A nanobody against a Rap1a domain protein from Agrobacterium vitis

An arginine is the very last residue of the target chain, and it lies at the edge of the binding site, beside two glutamates and a stretch of exposed backbone. The rest of the site is mostly helical, with many nonpolar side chains. The target is a Rap1a immunity protein domain-containing protein from Agrobacterium vitis, and the binder is a nanobody. All structures here are computed, and every change in binding is a prediction, not a measurement.

Target sequence: MRLFFFVVLTALTGTPASALTSAELLQSDQNYARGYLWGALNSYLLLVSPEANGDNEKARASRLKCLQNAKINDRIFHQAVIGYINLNPRALTEDAVGPMIRTLIEICER

Starting nanobody: QVQLQESGGGLVQPGGSLRLSCAASGTDLSINRVGWYRQAPGKERELVASIYRRGLTTYAESVEGRFTISRDNVKNTLYLQMNSLKPEDTAMYYCRDVDTDSWGQGTQVTVSS

Predicted complex (target, then binder):
């Protein structure tokens, strides 16, 4: 006796995921916010596209060295991003990755 | 030549306060990325607090709410106000100017009853 399995693929017609805003980040669980920012930072710093030769790739490498030299960990970086948003209230409605990158620039560039 | 000179360390009881100072010459602390680091015996040097050109500050989690970094741009001096001190704050404290990769010689803080 052979049973035919009908695989029902339920297409979840969800809305496209929107990026987490700074306001949503501030209201989220602190462990979630820290992991979100650290993951986004590491993706930003460690991603090398096939065409990442030049100024963008050099800037990312320099920022990685900066964070390592400054001994900035995930907890300090999370606190720094929160501090940046508090100093720049217009950032509240931006996607959190924007203020995160500007925090990194503030820390690592003159 | 860049010179960073720390002062204000000493022996203090738990719950006490100290204010560290870092006087700078040969560099401009008002526009540089500057901070305090500490090293306890047998441990790696760790970031305590930093302040950046546009006023962003960062703190290690272990000192947040107890320590305050500030600078006096007229005196070209960096400060660390340390309140509610604990024995685990015992370390050599160093001033650093990141833009010039410069360190002071350190000031000892000892928190003990």
């Amino acid at each position: 006796m052979r049973l035919f399995f009908f695989v029902v693929l339920t297409a979840l017609t969800g809305t496209p995921a929107s990026a987490l805003t700074s306001a949503e980040l501030l209201q989220s669980d602190q462990n979630y916010a820290r992991g979100y920012l650290w993951g986004a930072l590491n993706s930003y710093l460690l991603l090398v596209s096939p065409e990442a030769n030049g100024d963008n790739e050099k800037a990312r490498a320099s920022r990685l060295k900066c964070l390592q030299n400054a001994k900035i960990n995930d907890r300090i970086f999370h606190q720094a991003v929160i501090g940046y948003i508090n100093l720049n209230p217009r950032a509240l409605t931006e996607d959190a990755v924007g203020p995160m990158i500007r925090t990194l620039i503030e820390i690592c560039e003159r | 030549q860049v010179q960073l000179q720390e002062s204000g360390g000493g022996l203090v009881q738990p719950g006490g306060s100290l204010r560290l100072s870092c006087a700078a010459s040969g560099t401009d602390l008002s526009i540089n990325r500057v901070g305090w680091y500490r090293q306890a015996p047998g441990k790696e040097r760790e970031l305590v607090a930093s302040i950046y050109r546009r006023g962003l500050t960062t703190y290690a989690e272990s000192v947040e709410g107890r320590f305050t970094i500030s600078r006096d741009n007229v005196k070209n001096t960096l400060y660390l106000q340390m309140n509610s001190l604990k024995p685990e704050d015992t370390a050599m404290y160093y001033c650093r100017d990141v833009d010039t990769d410069s360190w002071g010689q350190g000031t000892q803080v000892t928190v003990s009853s």

Numbering is sequential along each chain, with no antibody scheme. At the start, the nanobody's CDR2 lies across target I76 to L87 and meets target E106 and I107. CDR1 reaches the tail of the chain, and CDR3 touches both target N69 and that terminal arginine, R110. Each variant is built on the best design so far, called the template, and compared with it. Edits always refer to the nanobody.

The first variant combines N32F in CDR1 with Y52S in CDR2, and computed binding goes down sharply. N32 has no steady partner, but Y52 rests against target E106 and I107. Serine cannot cover the area of a ring, which may explain the loss, though the variant cannot be placed reliably enough to check. The template is unchanged.

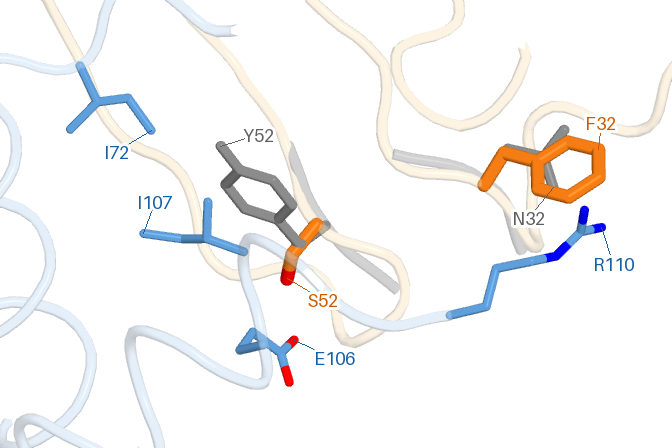
N32F and Y52S laid onto the template's pose near target I72, E106, I107 and R110, with old side chains gray, new ones orange and target residues blue. These views use one predicted model apiece and draw its polar contacts as dashes; the discussion ignores those that don't recur across predictions.

With T58Q and Y59I, both in CDR2, predicted affinity is far lower. In the template, T58 touches target A80 and the backbone of Y59 hydrogen-bonds to target Q79. A long, polar glutamine may fit poorly against the alanine, and a branched isoleucine could shift the neighboring backbone. No dependable model of the complex emerges, and both edits are dropped.

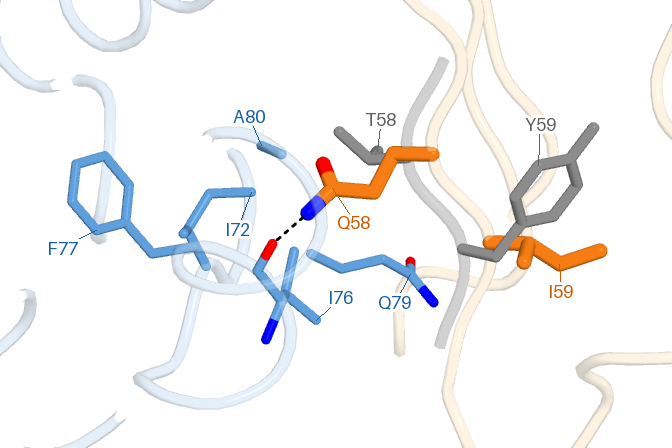
T58Q and Y59I near target I76, Q79 and A80.

Next come I31T in CDR1 and T58V in CDR2, and predicted binding is improved. Position 31 has no lasting contact before or after. Valine has threonine's shape with a methyl in place of the hydroxyl, and it keeps target A80 while adding target I76. A better match to this nonpolar patch is the likely benefit, although I31T may contribute indirectly. This variant becomes the template.

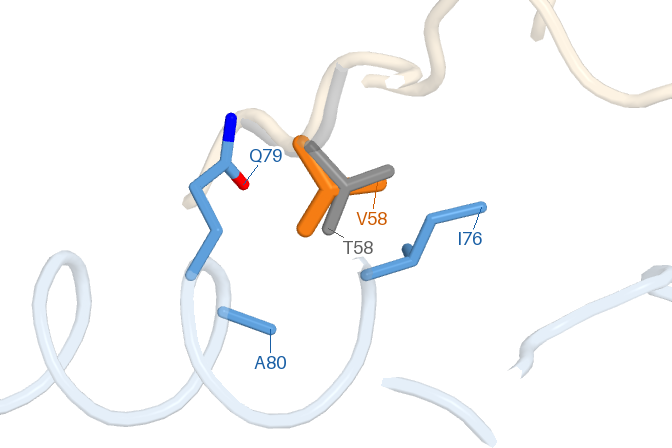
T58V beside target I76, Q79 and A80.

Pairing L56W in CDR2 with R96H in CDR3 is predicted to destabilize the complex greatly. Tryptophan touches the same target residues as leucine, G83, L87 and E106, but nanobody Y52 and R54 lose their hold on E106, perhaps displaced by the larger ring. The shorter histidine gives up arginine's hydrogen bond to the backbone of target N69. Nanobody R33 gains contacts along the target's tail, yet the variant is set aside.

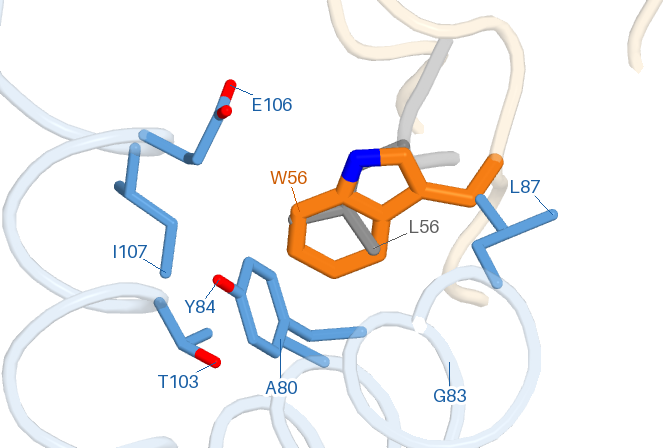
L56W among target G83, Y84, L87 and E106.

Predicted affinity falls steeply with the CDR2 edits Y52N and V58L. Asparagine removes the ring that lies against target E106 and I107, while leucine lengthens the side chain facing target I76 and A80. Lost surface at one position and crowding at the other are both plausible, but the variant's position on the target is too uncertain to tell. Neither edit is kept.

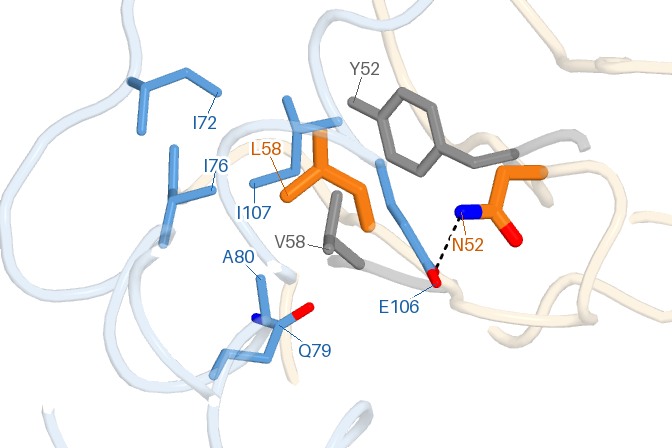
V58L and Y52N near target I76, A80, E106 and I107.

Y52R and R54S, also in CDR2, leave predicted binding greatly reduced. Both original residues lean on target E106, and R54 adds a hydrogen bond involving backbone. An arginine at 52 might seem a good partner for a glutamate, but it replaces the ring beside target I107, and serine strips away most of side chain 54. With no trustworthy structure, these remain possible causes. The template stays.

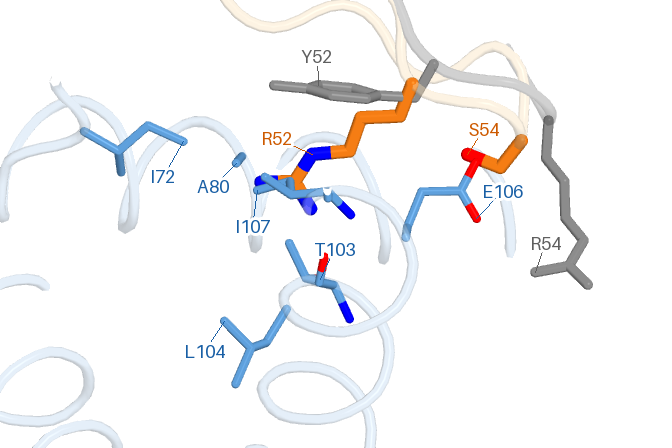
Y52R and R54S laid onto the template's pose near target E106 and I107.

When R33K in CDR1 is joined by the CDR2 reversion V58T, computed binding goes down. Lysine preserves arginine's hydrogen bonds to the backbone of target I107 and C108 and adds one to E109. Threonine still touches target I76 and A80, but brings a hydroxyl back to that nonpolar surface. The salt bridge from nanobody D99 to target R110 also disappears. Either change could outweigh the added bond, and the edits are discarded.

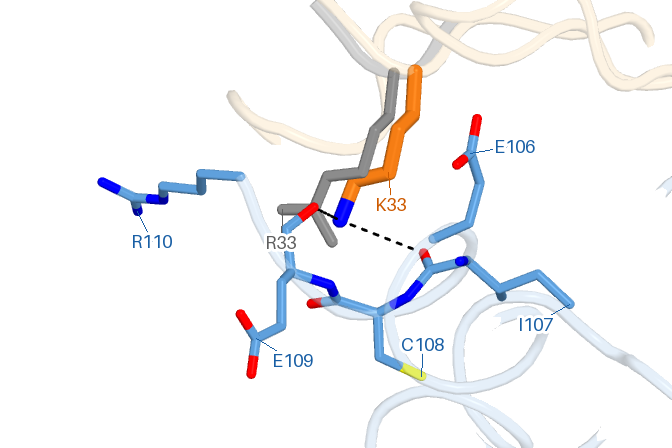
R33K along target I107, C108 and E109.

For R53D in CDR2 with D99A in CDR3, predicted affinity is much lower. Both original residues engage target R110, R53 through a hydrogen bond to its backbone and D99 through a salt bridge. Aspartate cannot donate that bond and alanine cannot pair with a charge, so the grip on the chain's end probably suffers. The variant yields no reliable arrangement and is not carried forward.

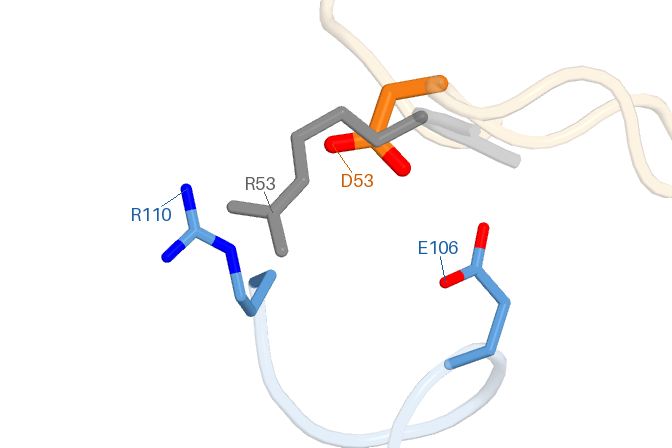
R53D near target E106 and R110.

V58I in CDR2 and D99R in CDR3 together are predicted to destabilize the complex severely. Isoleucine keeps target I76 and A80 and also reaches I107. Arginine replaces the acidic partner of target R110 with a like charge and finds no steady contact. Nanobody R33 and framework Y37 also lose their hydrogen bonds to the target backbone, suggesting that repulsion, extra bulk or both shift the binder. The template holds.

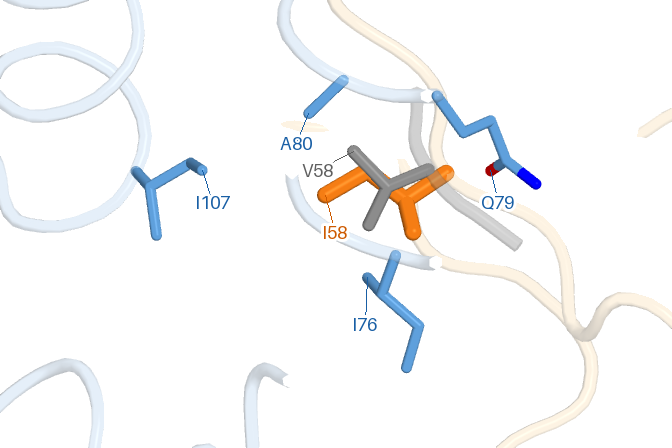
V58I beside target I76, A80 and I107.

Predicted affinity falls with R33L in CDR1 and L56I in CDR2. Leucine cannot donate arginine's hydrogen bonds to the backbone of target I107 and C108, and it only grazes I107. Isoleucine at 56 keeps target G83 and L87 and trades E106 for A80 and Y84. Nanobody R53 picks up backbone bonds to target E106 and I107, but the missing donor at 33 seems the likelier cost. The pair is not adopted.

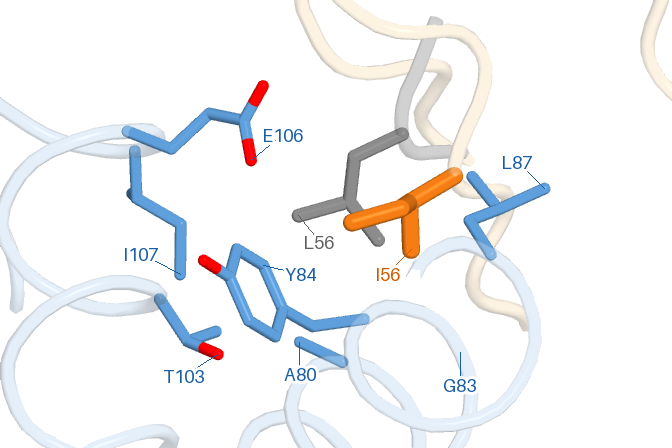
L56I among target A80, G83, Y84 and L87.

A variant carrying G55L, L56F and Y59L in CDR2 and R96K in CDR3 has far lower predicted affinity. In the template, G55 skims target L87 and E106, L56 covers these and G83, and Y59 and R96 hydrogen-bond to target Q79 and N69. Added bulk at 55 and 56 could crowd the helix, but no credible complex is modelled and the four effects cannot be separated. All are dropped.

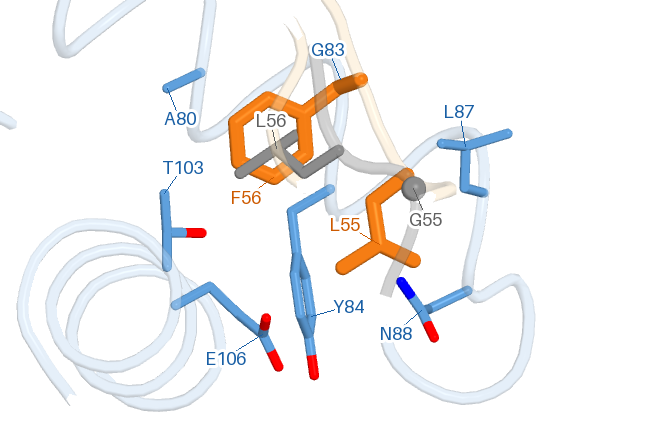
L56F and G55L near target G83, L87 and E106.

With R33I in CDR1 and G55P, T57I and V58F in CDR2, computed binding goes down a long way. Isoleucine at 33 cannot bond to the target's tail, proline restricts a flexible loop position, and phenylalanine puts a large ring where valine meets target I76 and A80. T57 only brushes target Q79. Any of these edits may matter, since the variant's placement is unresolved, and none is retained.

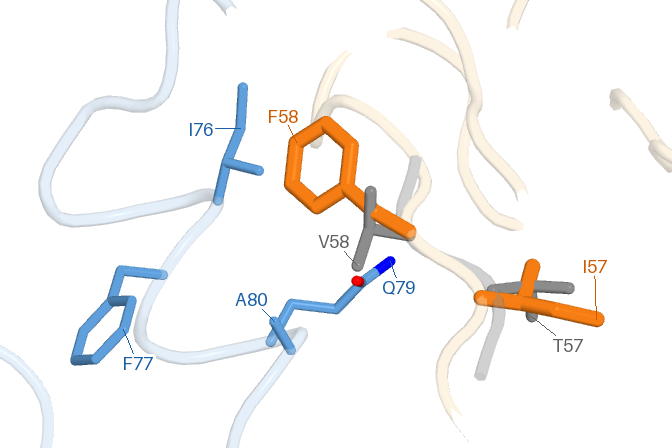
V58F and T57I laid onto the template's pose near target I76, Q79 and A80.

N32Y in CDR1 and T100D in CDR3 are predicted to stabilize the complex. Neither original residue has a steady partner, and D100 still has none, but Y32 now lies against target R110. Aromatic rings suit arginine's long, flat-ended side chain, making this a plausible source of the gain. Nanobody V98 also gains contact with target N69 and A70, while R33 exchanges its hydrogen bond to target I107 for simple contact. Both edits enter the template.

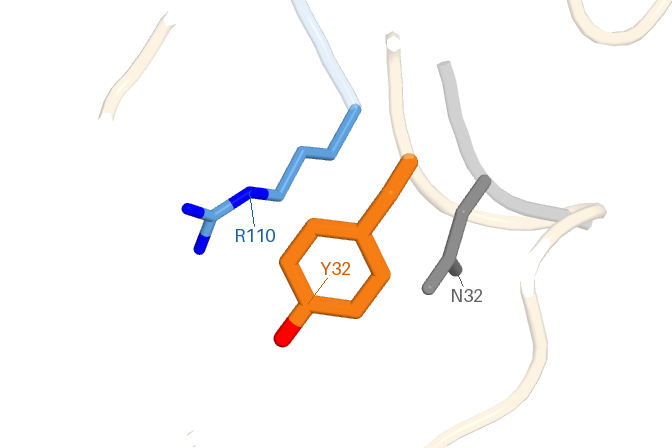
N32Y beside target R110.

Predicted affinity rises with Y52F and L56I in CDR2 plus V98G and D101T in CDR3. Phenylalanine keeps target E106 and I107 and adds A80, so the tyrosine hydroxyl appears dispensable. Isoleucine keeps target G83 and L87 and swaps A80 for Y84. G98 gives up valine's contacts with target C66, N69 and A70, T101 makes no steady contact, and nanobody D99 loses its salt bridge. Meanwhile nanobody Y32 spreads over target C108 and E109 and hydrogen-bonds to the C108 backbone. The gain may come from closer seating of CDR1 and CDR2, though no single edit can be credited. This is the new template.

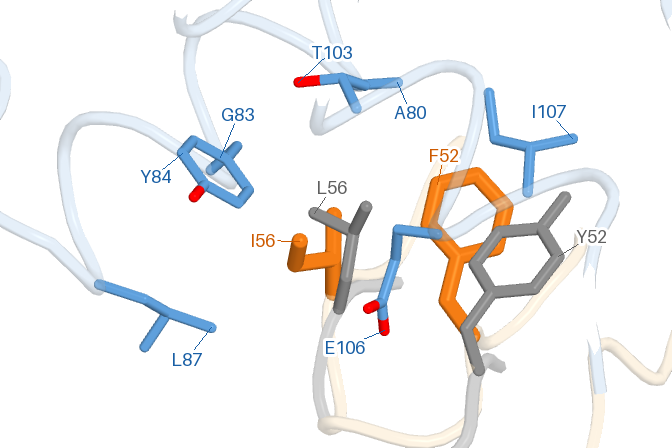
L56I and Y52F among target A80, Y84, L87, E106 and I107.

After R96T and D99E in CDR3, predicted binding is essentially unchanged. Threonine loses arginine's hydrogen bond to the backbone of target N69, while the longer glutamate forms its own bond to N69, which aspartate only grazes. One may compensate for the other. Nanobody Y32 also loses target C108 and E109 without an evident net penalty. The template is kept.

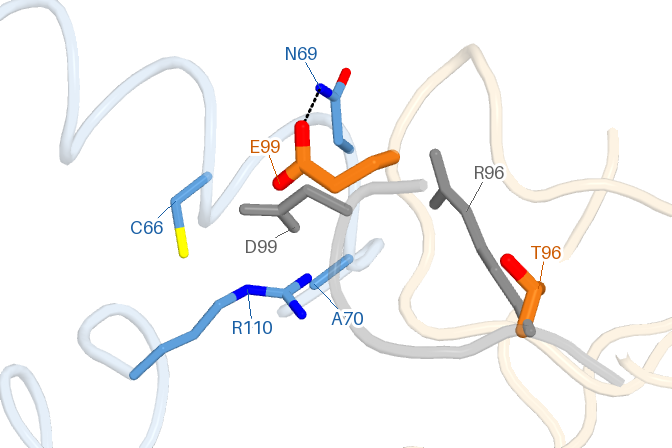
D99E and R96T near target C66, N69, A70 and R110.

Reverting two positions, with Y32N in CDR1 and I56L in CDR2, leaves predicted binding reduced. Asparagine hydrogen-bonds to target R110 but lacks the ring that covers C108 through R110. Leucine trades target Y84 for A80, and nanobody F52 and L47 lose target A80 and I76, respectively. The salt bridge from nanobody D99 returns, apparently too little to offset the lost packing. Y32 and I56 stay.

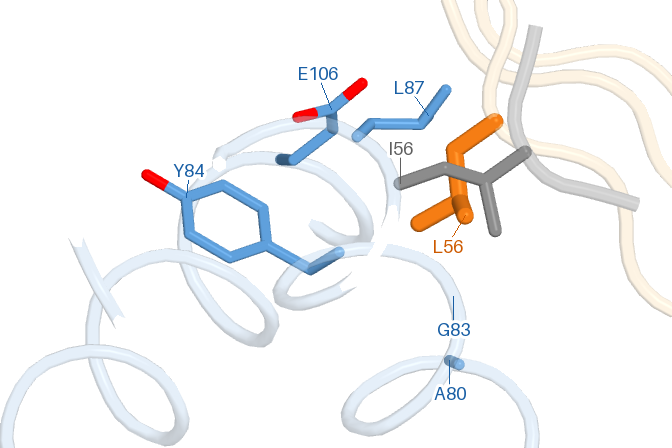
I56L among target A80, G83, Y84 and L87.

Computed binding goes down markedly with Y32N in CDR1, R53G and R54F in CDR2, and D99E in CDR3. In the template, R53 forms a salt bridge with target E106 and hydrogen-bonds to the backbone of E106 and E109. Neither G53 nor N32 holds any steady contact. F54 still touches target E106 but without the backbone bond, and E99 settles against target C66. With the bridge from nanobody D97 to target R110 also gone, the tail loses much of its support, the probable cause. The variant is rejected.

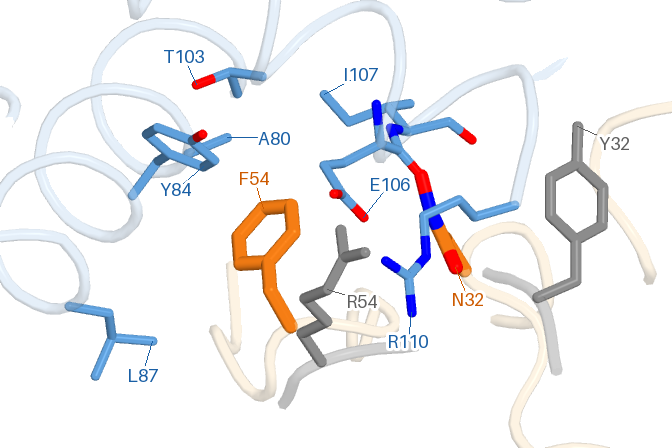
R54F and Y32N near target E106, I107 and R110.

Predicted affinity is lower with the CDR2 edits R53D and I56W. Aspartate forms a salt bridge with target R110, but it also places a negative charge beside target E106, arginine's former partner. Tryptophan keeps target G83, Y84 and L87, reaches E106 and hydrogen-bonds to the A80 backbone, while nanobody Y32 slips off target C108 and E109. Charge repulsion may outweigh the new contacts, or the large ring may unsettle the fit. The template remains.

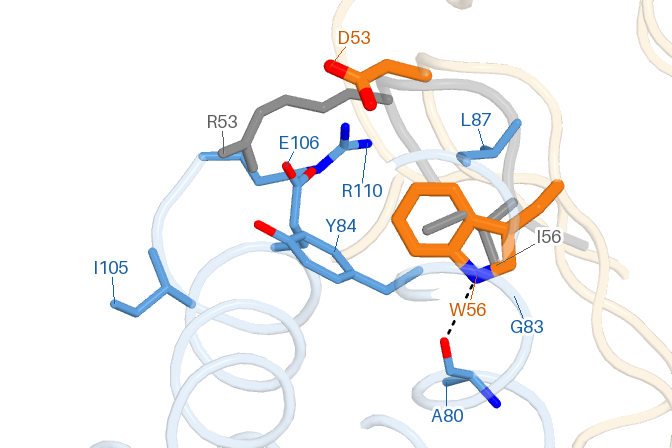
I56W and R53D near target A80, Y84, L87, E106 and R110.

The best design overall carries I31T, N32Y, Y52F, L56I, T58V, V98G, T100D and D101T. Its predicted affinity is far higher than that of the starting nanobody, and its interface is modelled with confidence.

Final nanobody: QVQLQESGGGLVQPGGSLRLSCAASGTDLSTYRVGWYRQAPGKERELVASIFRRGITVYAESVEGRFTISRDNVKNTLYLQMNSLKPEDTAMYYCRDGDDTSWGQGTQVTVSS

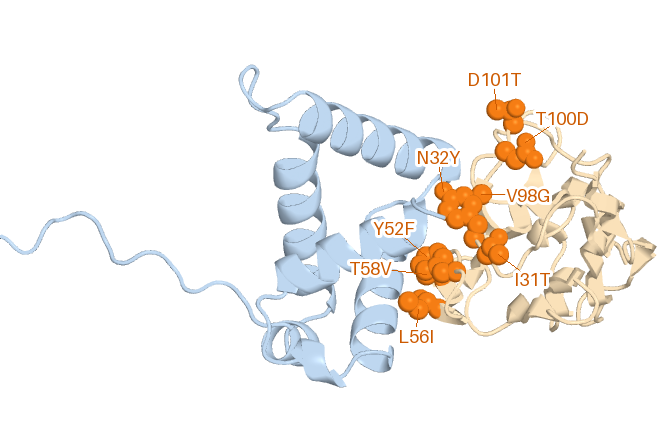
The final complex, with the target pale blue, the nanobody pale orange and side chains that differ from the start as orange spheres.

For this target, the predictions favor a compact nonpolar surface over the helices: phenylalanine at nanobody position 52 against target A80, E106 and I107, isoleucine at 56 against G83, Y84 and L87, and valine at 58 against I76, Q79 and A80. At the target's tail, they favor nanobody Y32 across C108 to R110, arginines at 33 and 53 to bond with exposed backbone, and R53 and R54 at target E106. An acidic CDR3 residue, D97 in the final design, pairs with target R110. Around the rim, nanobody Y37, Y59 and R96 hydrogen-bond to the target, though R96 appears replaceable alongside D99E, and framework E61 and E64 meet target R75.

The predictions disfavor variants that remove the ring at nanobody position 52, enlarge 56 or 58, make 33 nonpolar, remove the positive charge at 53, or put one at 99. Because edits always come in groups, these preferences are inferences from combinations, and recurring patterns deserve more trust than any single contact.